# Editing an antibody Fv against acetone carboxylase

Target, acetone carboxylase (possibly one domain of it): MTAPVCSRAGCRDAATWLVRWRNPRIHSADRRKVWSACDAHVGYLRDYLAARDFPVEVVAYESGVAS

Starting Fv, numbered sequentially along each chain: VH: QVQLVQSGAEVKKPGSSVKVSCKASGGSGRDLSIGWVRQAPGQGLEWVGSVSPYSGTTNYARKFQGRVTITADKSSNIAYMELTSLRFEDTAVYYCARQHNSFPGIVKNDYDDFMDVWGQGTTVTVSS VL: QSALTQPPSASGSPGQSVTISCTGTYNNIGGGASVSWYQQHAGKVPKLMIFEDDERPSGVPDRFSGSKSGNTASLTVSGLQAEDEADYYCSSYDISTRSLVFGGGTKLTVL

This is the structural model for those sequences.
Amino acid sequence: MTAPVCSRAGCRDAATWLVRWRNPRIHSADRRKVWSACDAHVGYLRDYLAARDFPVEVVAYESGVAS
Amino acid sequence: QVQLVQSGAEVKKPGSSVKVSCKASGGSGRDLSIGWVRQAPGQGLEWVGSVSPYSGTTNYARKFQGRVTITADKSSNIAYMELTSLRFEDTAVYYCARQHNSFPGIVKNDYDDFMDVWGQGTTVTVSS
Amino acid sequence: QSALTQPPSASGSPGQSVTISCTGTYNNIGGGASVSWYQQHAGKVPKLMIFEDDERPSGVPDRFSGSKSGNTASLTVSGLQAEDEADYYCSSYDISTRSLVFGGGTKLTVL
Repeated sequence: MTAPVCSRAGCRDAATWLVRWRNPRIHSADRRKVWSACDAHVGYLRDYLAARDFPVEVVAYESGVAS
Repeated sequence: QVQLVQSGAEVKKPGSSVKVSCKASGGSGRDLSIGWVRQAPGQGLEWVGSVSPYSGTTNYARKFQGRVTITADKSSNIAYMELTSLRFEDTAVYYCARQHNSFPGIVKNDYDDFMDVWGQGTTVTVSS
Repeated sequence: QSALTQPPSASGSPGQSVTISCTGTYNNIGGGASVSWYQQHAGKVPKLMIFEDDERPSGVPDRFSGSKSGNTASLTVSGLQAEDEADYYCSSYDISTRSLVFGGGTKLTVL
């Protein structure tokens, strides 16, 4: 698989991060939604979700077999 | 737990306007994106549009663009849908609903929108 | 004309399973948009039964399940009960119209 494109609206850069999150008011504890992010946008997307009190975790995207 | 209560039934003449309100209670107004769906008698559900509380961004179904205005007042937790230049085919029950996973202007849409809490509906009858 | 195609009716006997299909295009379900399903009893407001293809909201019995493959989503009602008699609508986002769209609805009859 090719690297995902950054999820930020209007961005076409390759993602270097995964932003894993859920909405605890509707999702079970095991549900994880994933946005992808470039270096320029990872902080913005994480902060957006955190401002809503959504659990969020940022991990590095690793291209390769493990991805 | 969120509840949505809508304004009462309206009888309107062709060419006039209607404004339906939708008051949310029991939840955070900050997270309350509201979508509007209508249902003509004996017909299915039809999405009209929505408003995002964070950006103020509205999204209207193409068929209603130019005739619909959807707004939200965060301080009172009331959303409004105004439909102008009413026609006989606008006769329907109009529902508001809490719309989730709508992030316009923030991310490219992952297209996970759904509506979990629905108001009781407002019947709008267009009659001469 | 609905952007999502559902059969107009479906039926089953109590205890059986019924599956309702919802077929879209590349601009909606086939493009990866998730599907939600709504139940509407006669004269009542719609109720969310399935979201994000296969998730159930709290309070919806596990005999309701959803799936999606290609352009087609499915709602399966197992252990059919009389109270399941209702209209069922699928919904998905459509990128060509930039709006949510609904299927035409399926009237489920319990025999």

All structures and effects on binding described here are computational predictions, and none was measured.

1. Heavy-chain Y54Q/K108F ranked far below the starting design, which remained the parent sequence. Heavy-chain Lys108, in CDR-H3, had hydrogen-bonded to the backbone of target Cys6 and Cys11 and lain against Ser7 and Arg8. Phe108 kept only the main-chain hydrogen bond to target Ser7, as one might expect of a side chain with no donor. In CDR-H2, Gln54 gave up the tyrosine's marginal contact with target Arg52, while heavy-chain Arg30 traded a hydrogen bond to the target Ala51 backbone for a salt bridge with Asp53. The lost bonds at 108 seemed the likelier cause, though the edits were not separated.

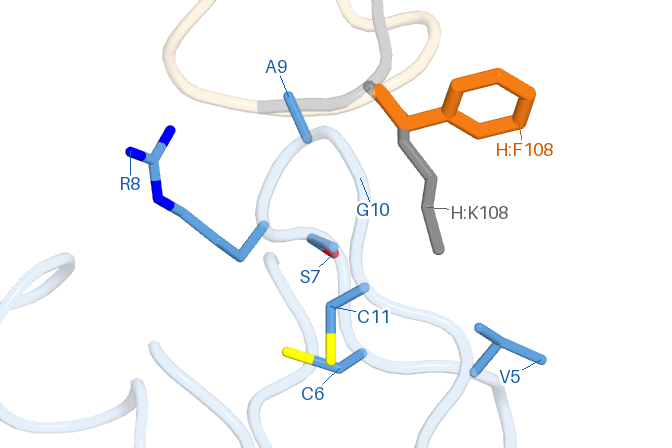
Heavy-chain K108F beside target residues Val5 to Cys11, with the old side chain gray, the new one orange and the target blue. These views use one predicted model apiece and draw its polar contacts as dashes; the description keeps to bonds found in a majority of the models.

2. Heavy-chain F103M with light-chain E52K underperformed badly in silico and was dropped. Heavy-chain Phe103 had sat against an aromatic patch formed by target Trp21, Trp35 and Tyr48. Light-chain Glu52, in CDR-L2, had hydrogen-bonded to target His27 and formed salt bridges with Arg31 and Lys33. The candidate could not be placed reliably, so its contacts were unknown. Replacing a flat ring with a flexible chain could have hurt, as could putting a positive charge beside basic residues.

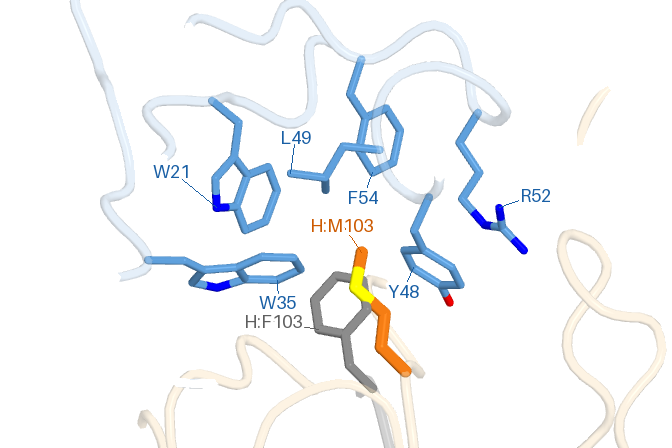
Heavy-chain F103M with target Trp21, Trp35, Tyr48 and their neighbors.

3. Heavy-chain H100Y/F103L ranked much lower than the parent sequence. Again the model found no trustworthy binding mode. Heavy-chain His100 had rested on target Ile26, where a larger tyrosine might not fit. Leucine at 103 preserved hydrophobicity but, like methionine, lacked a ring. That hinted at an aromatic preference, although each had come with a second edit.

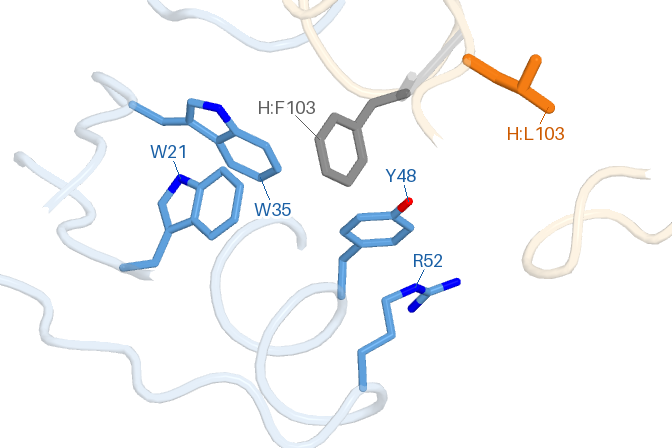
Heavy-chain F103L with target Trp21, Trp35, Tyr48 and Arg52.

4. Heavy-chain K108H/M115V outperformed the parent sequence in silico and replaced it. His108 retained the lysine's hydrogen bonds to the backbone of target Cys6, Ser7 and Cys11, and now lay against Ser7 and Ala9. Next door, heavy-chain Asn109 gained a hydrogen bond and close contact with target Ser7, while Val107 lost touch with target Leu45. An imidazole can donate hydrogen bonds with less flexibility than lysine, which may have suited this loop. Position 115 made no persistent target contact in either form, but an indirect effect on CDR-H3 could not be excluded.

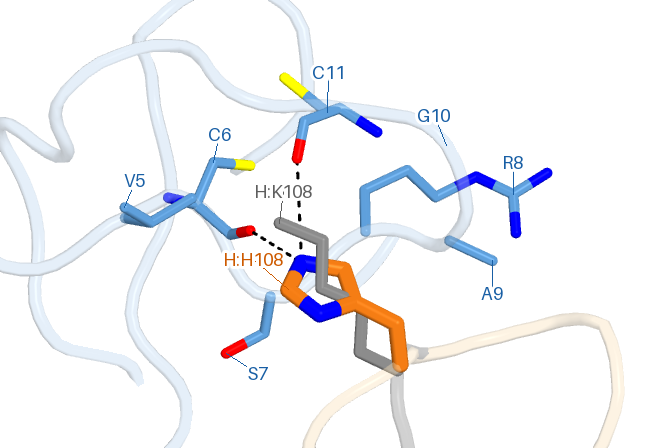
Heavy-chain K108H alongside the target loop from Val5 to Cys11.

5. Heavy-chain H108Y/N109Q ranked well below the new parent sequence. Tyr108 kept the main-chain bond to target Ser7 and the contact with Ala9, but lost the bonds to Cys6 and Cys11. Its hydroxyl is a donor, but was presumably in the wrong place. Gln109, one methylene longer than asparagine, only grazed target Ser7. A new contact between heavy-chain Ile106 and target Tyr44 evidently did not compensate.

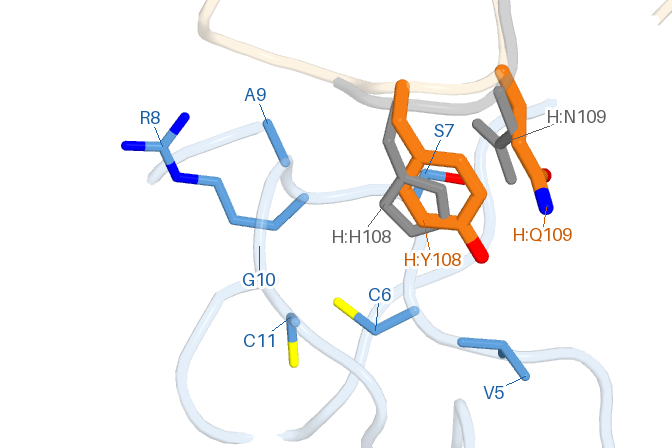
Heavy-chain H108Y/N109Q with target residues Val5 to Cys11.

6. Heavy-chain H108P with light-chain Y93L underperformed by a wide margin in silico. Proline has neither a backbone NH nor a side-chain donor, and Pro108 lost all the histidine's hydrogen bonds, keeping only contact with target Ala9. Heavy-chain Asn109 also let go of target Ser7, while Ile106 reached Tyr44. Light-chain position 93, in CDR-L3, had no lasting target contact before or after, so the proline was the more plausible culprit.

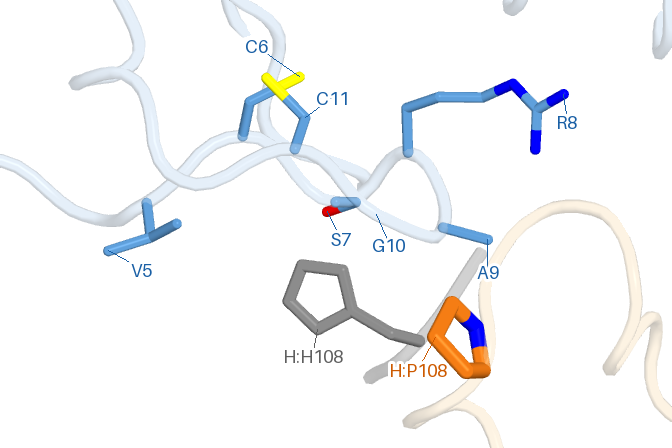
Heavy-chain H108P next to target residues Val5 to Cys11.

7. Heavy-chain N101Y/D110E also ranked far lower. In the parent sequence, heavy-chain Asp110 formed a salt bridge with target Lys33 and a hydrogen bond with Trp35. Glu110 kept the hydrogen bond but lost the salt bridge, suggesting that reach mattered as well as charge. Tyr101 gave up the asparagine's light contacts with target Trp21, Ile26 and Lys33, and heavy-chain Asn109 came away from target Ser7.

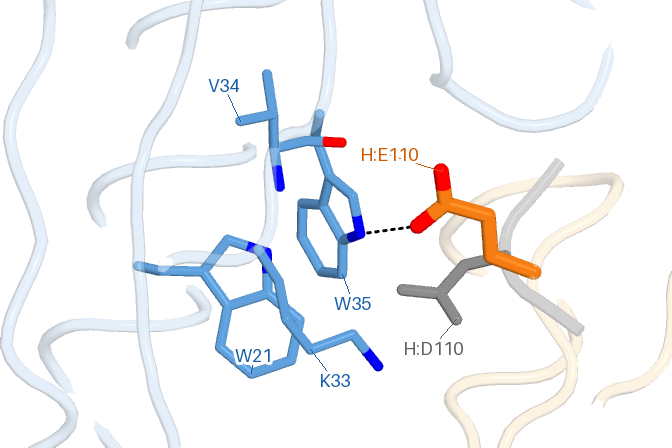
Heavy-chain D110E with target Trp21, Lys33, Val34 and Trp35.

8. Heavy-chain G29S/S102P ranked higher and became the parent sequence. Neither position, in CDR-H1 and CDR-H3 respectively, held a steady contact with the target before or after. The gains appeared elsewhere: heavy-chain Phe103 now also lay against target Arg52, and Asp110 against target Trp35. Proline restricts the backbone and may have helped to set the neighboring Phe103 in place, but the contacts did not establish this or show which edit mattered.

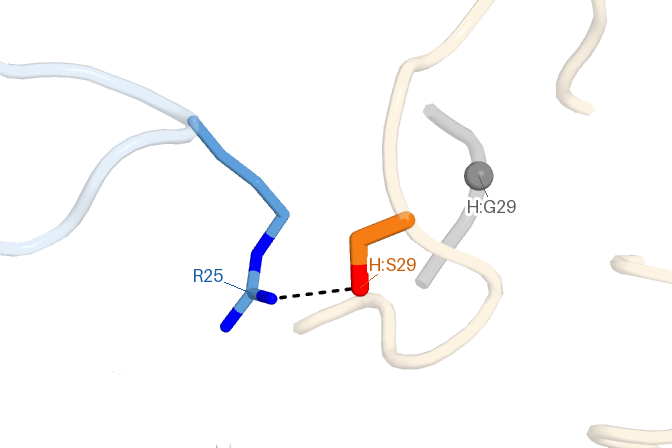
Heavy-chain G29S near target Arg25, with the old binder laid onto the new pose.

9. Heavy-chain S29R/F103Y ranked about level with the parent sequence and was not carried forward. Tyr103 covered target Trp21, Trp35 and Tyr48 as phenylalanine had, though it lost the contact with Arg52. Heavy-chain Arg29, like the serine, did not engage the target. The result was consistent with the patch accepting either aromatic ring.

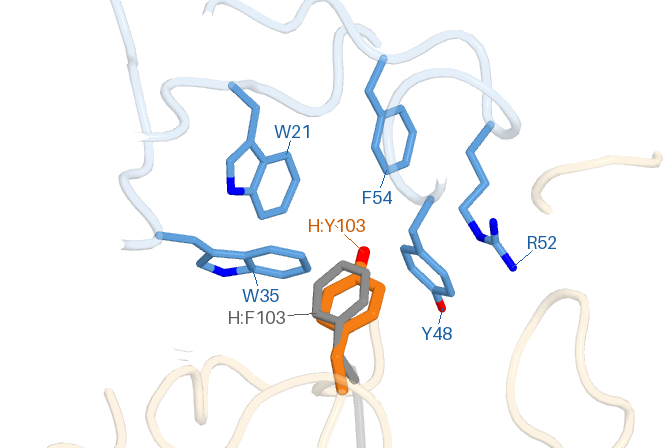
Heavy-chain F103Y among target Trp21, Trp35, Tyr48, Arg52 and Phe54.

10. Heavy-chain G105K/D110P underperformed severely in silico. Lys105 preserved the glycine's main-chain hydrogen bond to target Arg8, although it brought a positive charge close to that arginine. Pro110, lacking a carboxylate, lost both the salt bridge to target Lys33 and the hydrogen bond to Trp35, and merely brushed those residues. Heavy-chain Asn109 lost target Ser7, as it had when glutamate occupied 110, so Asp110 may also have supported the local loop shape. Light-chain Glu55 settled against target Arg31, to no apparent benefit.

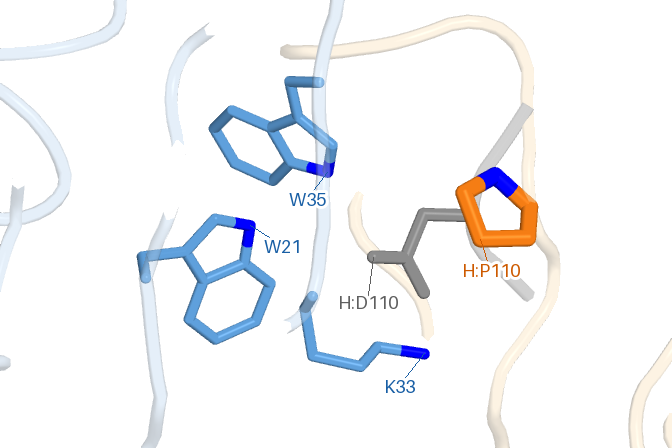
Heavy-chain D110P with target Trp21, Lys33 and Trp35.

11. Heavy-chain S29D/G105P ranked much lower than the parent sequence. Pro105 lost the main-chain bond to target Arg8 and only skimmed Arg8 and Ala9, while Asp29 stayed out of steady contact. Heavy-chain Phe103 lost target Arg52, which Asp31 now touched, and Asp110 no longer lay against target Trp35. Heavy-chain Arg98 also came close to the like charge of target Arg25. Since lysine at 105 had kept the bond yet also appeared in a poor candidate, glycine's small size or backbone freedom may have mattered too.

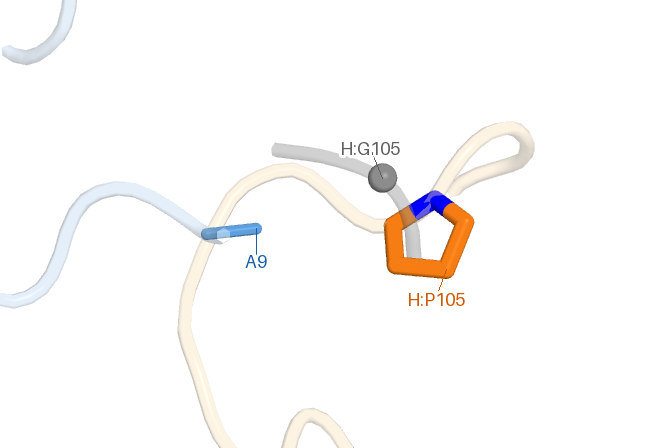
Heavy-chain G105P beside target Ala9.

12. Heavy-chain I106V/H108P fell far down the ranking, and its placement on the target was too uncertain to interpret. Heavy-chain Ile106 had made main-chain hydrogen bonds to target Arg8 and Ala9, with its side chain against Trp35 and Tyr48. Valine would fill less of that space. However, Pro108 had already stripped away hydrogen bonds in an earlier candidate, so little could be concluded about valine itself.

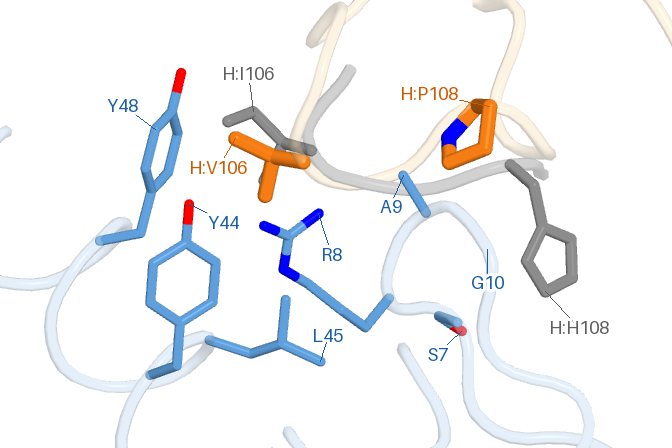
Heavy-chain I106V/H108P with target Ser7 to Gly10, Tyr44, Leu45 and Tyr48.

13. Heavy-chain R98D/H108S underperformed the parent sequence in silico, though less drastically. Asp98 replaced the arginine's hydrogen bond to the backbone of target Arg25 with a salt bridge to that residue, a reasonable exchange on paper. Ser108 kept the main-chain bond to target Ser7 and the contact with Ala9, but lost the bond to Cys6, probably being too short to reach. Heavy-chain Phe103 lost target Arg52, and light-chain Glu55 gained contact with target Arg31. Any benefit from the new salt bridge could not be separated from these changes.

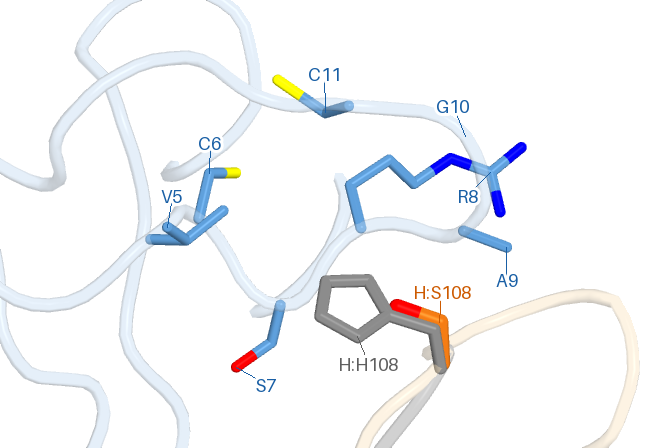
Heavy-chain H108S with the target loop from Val5 to Cys11.

14. Heavy-chain V107F/D112N ranked far lower, and no dependable complex emerged. Heavy-chain Val107 had fitted against target Ser7 and Trp35, where a phenyl ring may have been too bulky. Asn112 removed the charge with which aspartate had paired with target Lys33. Either edit could have accounted for the result.

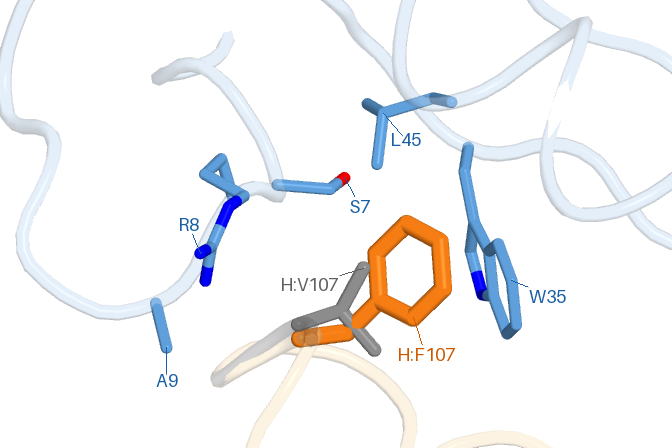
Heavy-chain V107F with target Ser7, Arg8, Ala9, Trp35 and Leu45.

15. Heavy-chain F103Y with light-chain Y93L outperformed the parent sequence in silico and was kept. Tyr103 again lay on target Trp21, Trp35 and Tyr48 without the Arg52 contact, and light-chain Leu93 made no steady target contact. Light-chain Glu55 gained contact with target Arg31, while heavy-chain Asp110 no longer packed against target Trp35. These contacts did not readily explain the gain. Tyr103 had made little difference alongside Arg29, so Leu93 may have helped indirectly, but neither edit was tried alone.

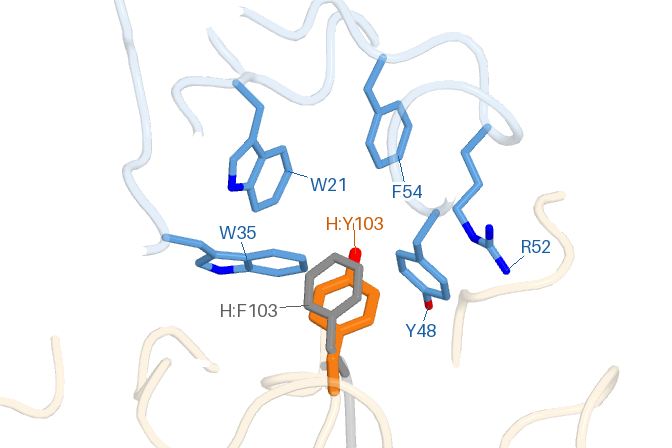
Heavy-chain F103Y against target Trp21, Trp35, Tyr48, Arg52 and Phe54.

This last candidate was the best overall, carrying heavy-chain G29S/S102P/F103Y/K108H/M115V and light-chain Y93L. It ranked far above the starting design, with a confidently predicted interface.

Final sequence: VH: QVQLVQSGAEVKKPGSSVKVSCKASGGSSRDLSIGWVRQAPGQGLEWVGSVSPYSGTTNYARKFQGRVTITADKSSNIAYMELTSLRFEDTAVYYCARQHNPYPGIVHNDYDDFVDVWGQGTTVTVSS VL: QSALTQPPSASGSPGQSVTISCTGTYNNIGGGASVSWYQQHAGKVPKLMIFEDDERPSGVPDRFSGSKSGNTASLTVSGLQAEDEADYYCSSLDISTRSLVFGGGTKLTVL

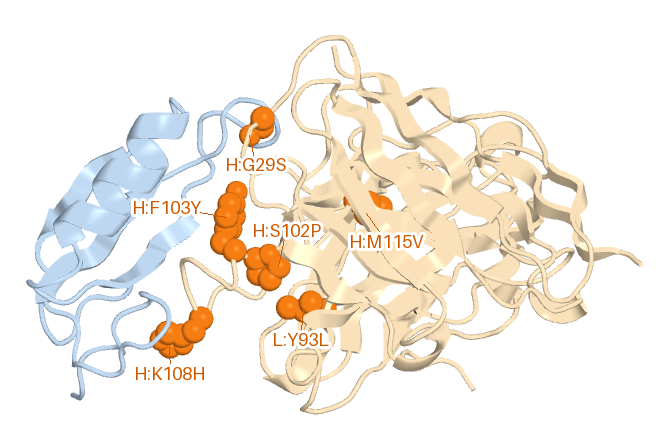
The whole final complex, with the target pale blue, the binder pale orange and side chains that differ from the start as orange spheres.

For this target, the predictions favored an interface carried mainly by CDR-H3. They favored an aromatic ring at heavy-chain 103 against target Trp21, Trp35 and Tyr48, with aliphatic Ile106 and Val107 alongside. Heavy-chain Gly105, Ile106 and His108 supplied main-chain hydrogen bonds to target Arg8, Ala9 and Ser7, supported by the short amide of Asn109. Position 108 did best with a donor able to reach the backbone of target Cys6 and Cys11, and in the final model His108 also bonded to target Arg12.

The target's basic residues were best met by carboxylates: heavy-chain Asp110 and Asp112 and light-chain Glu52 and Glu55 around target Arg31 and Lys33, and heavy-chain Asp31 at target Arg52. Heavy-chain His100 and Phe114 covered target Ile26, and light-chain Phe51 lay on target His27.

Because edits came in pairs, the cautions are inferences. The predictions disfavored candidates with proline at heavy-chain 105, 108 or 110, although it was accepted at 102. They also argued against lysine at 105, a non-aromatic residue at 103, extra bulk at 107, Phe, Tyr or Ser at 108, longer side chains at 109 or 110, and removing or reversing the negative charges facing target Arg31 and Lys33.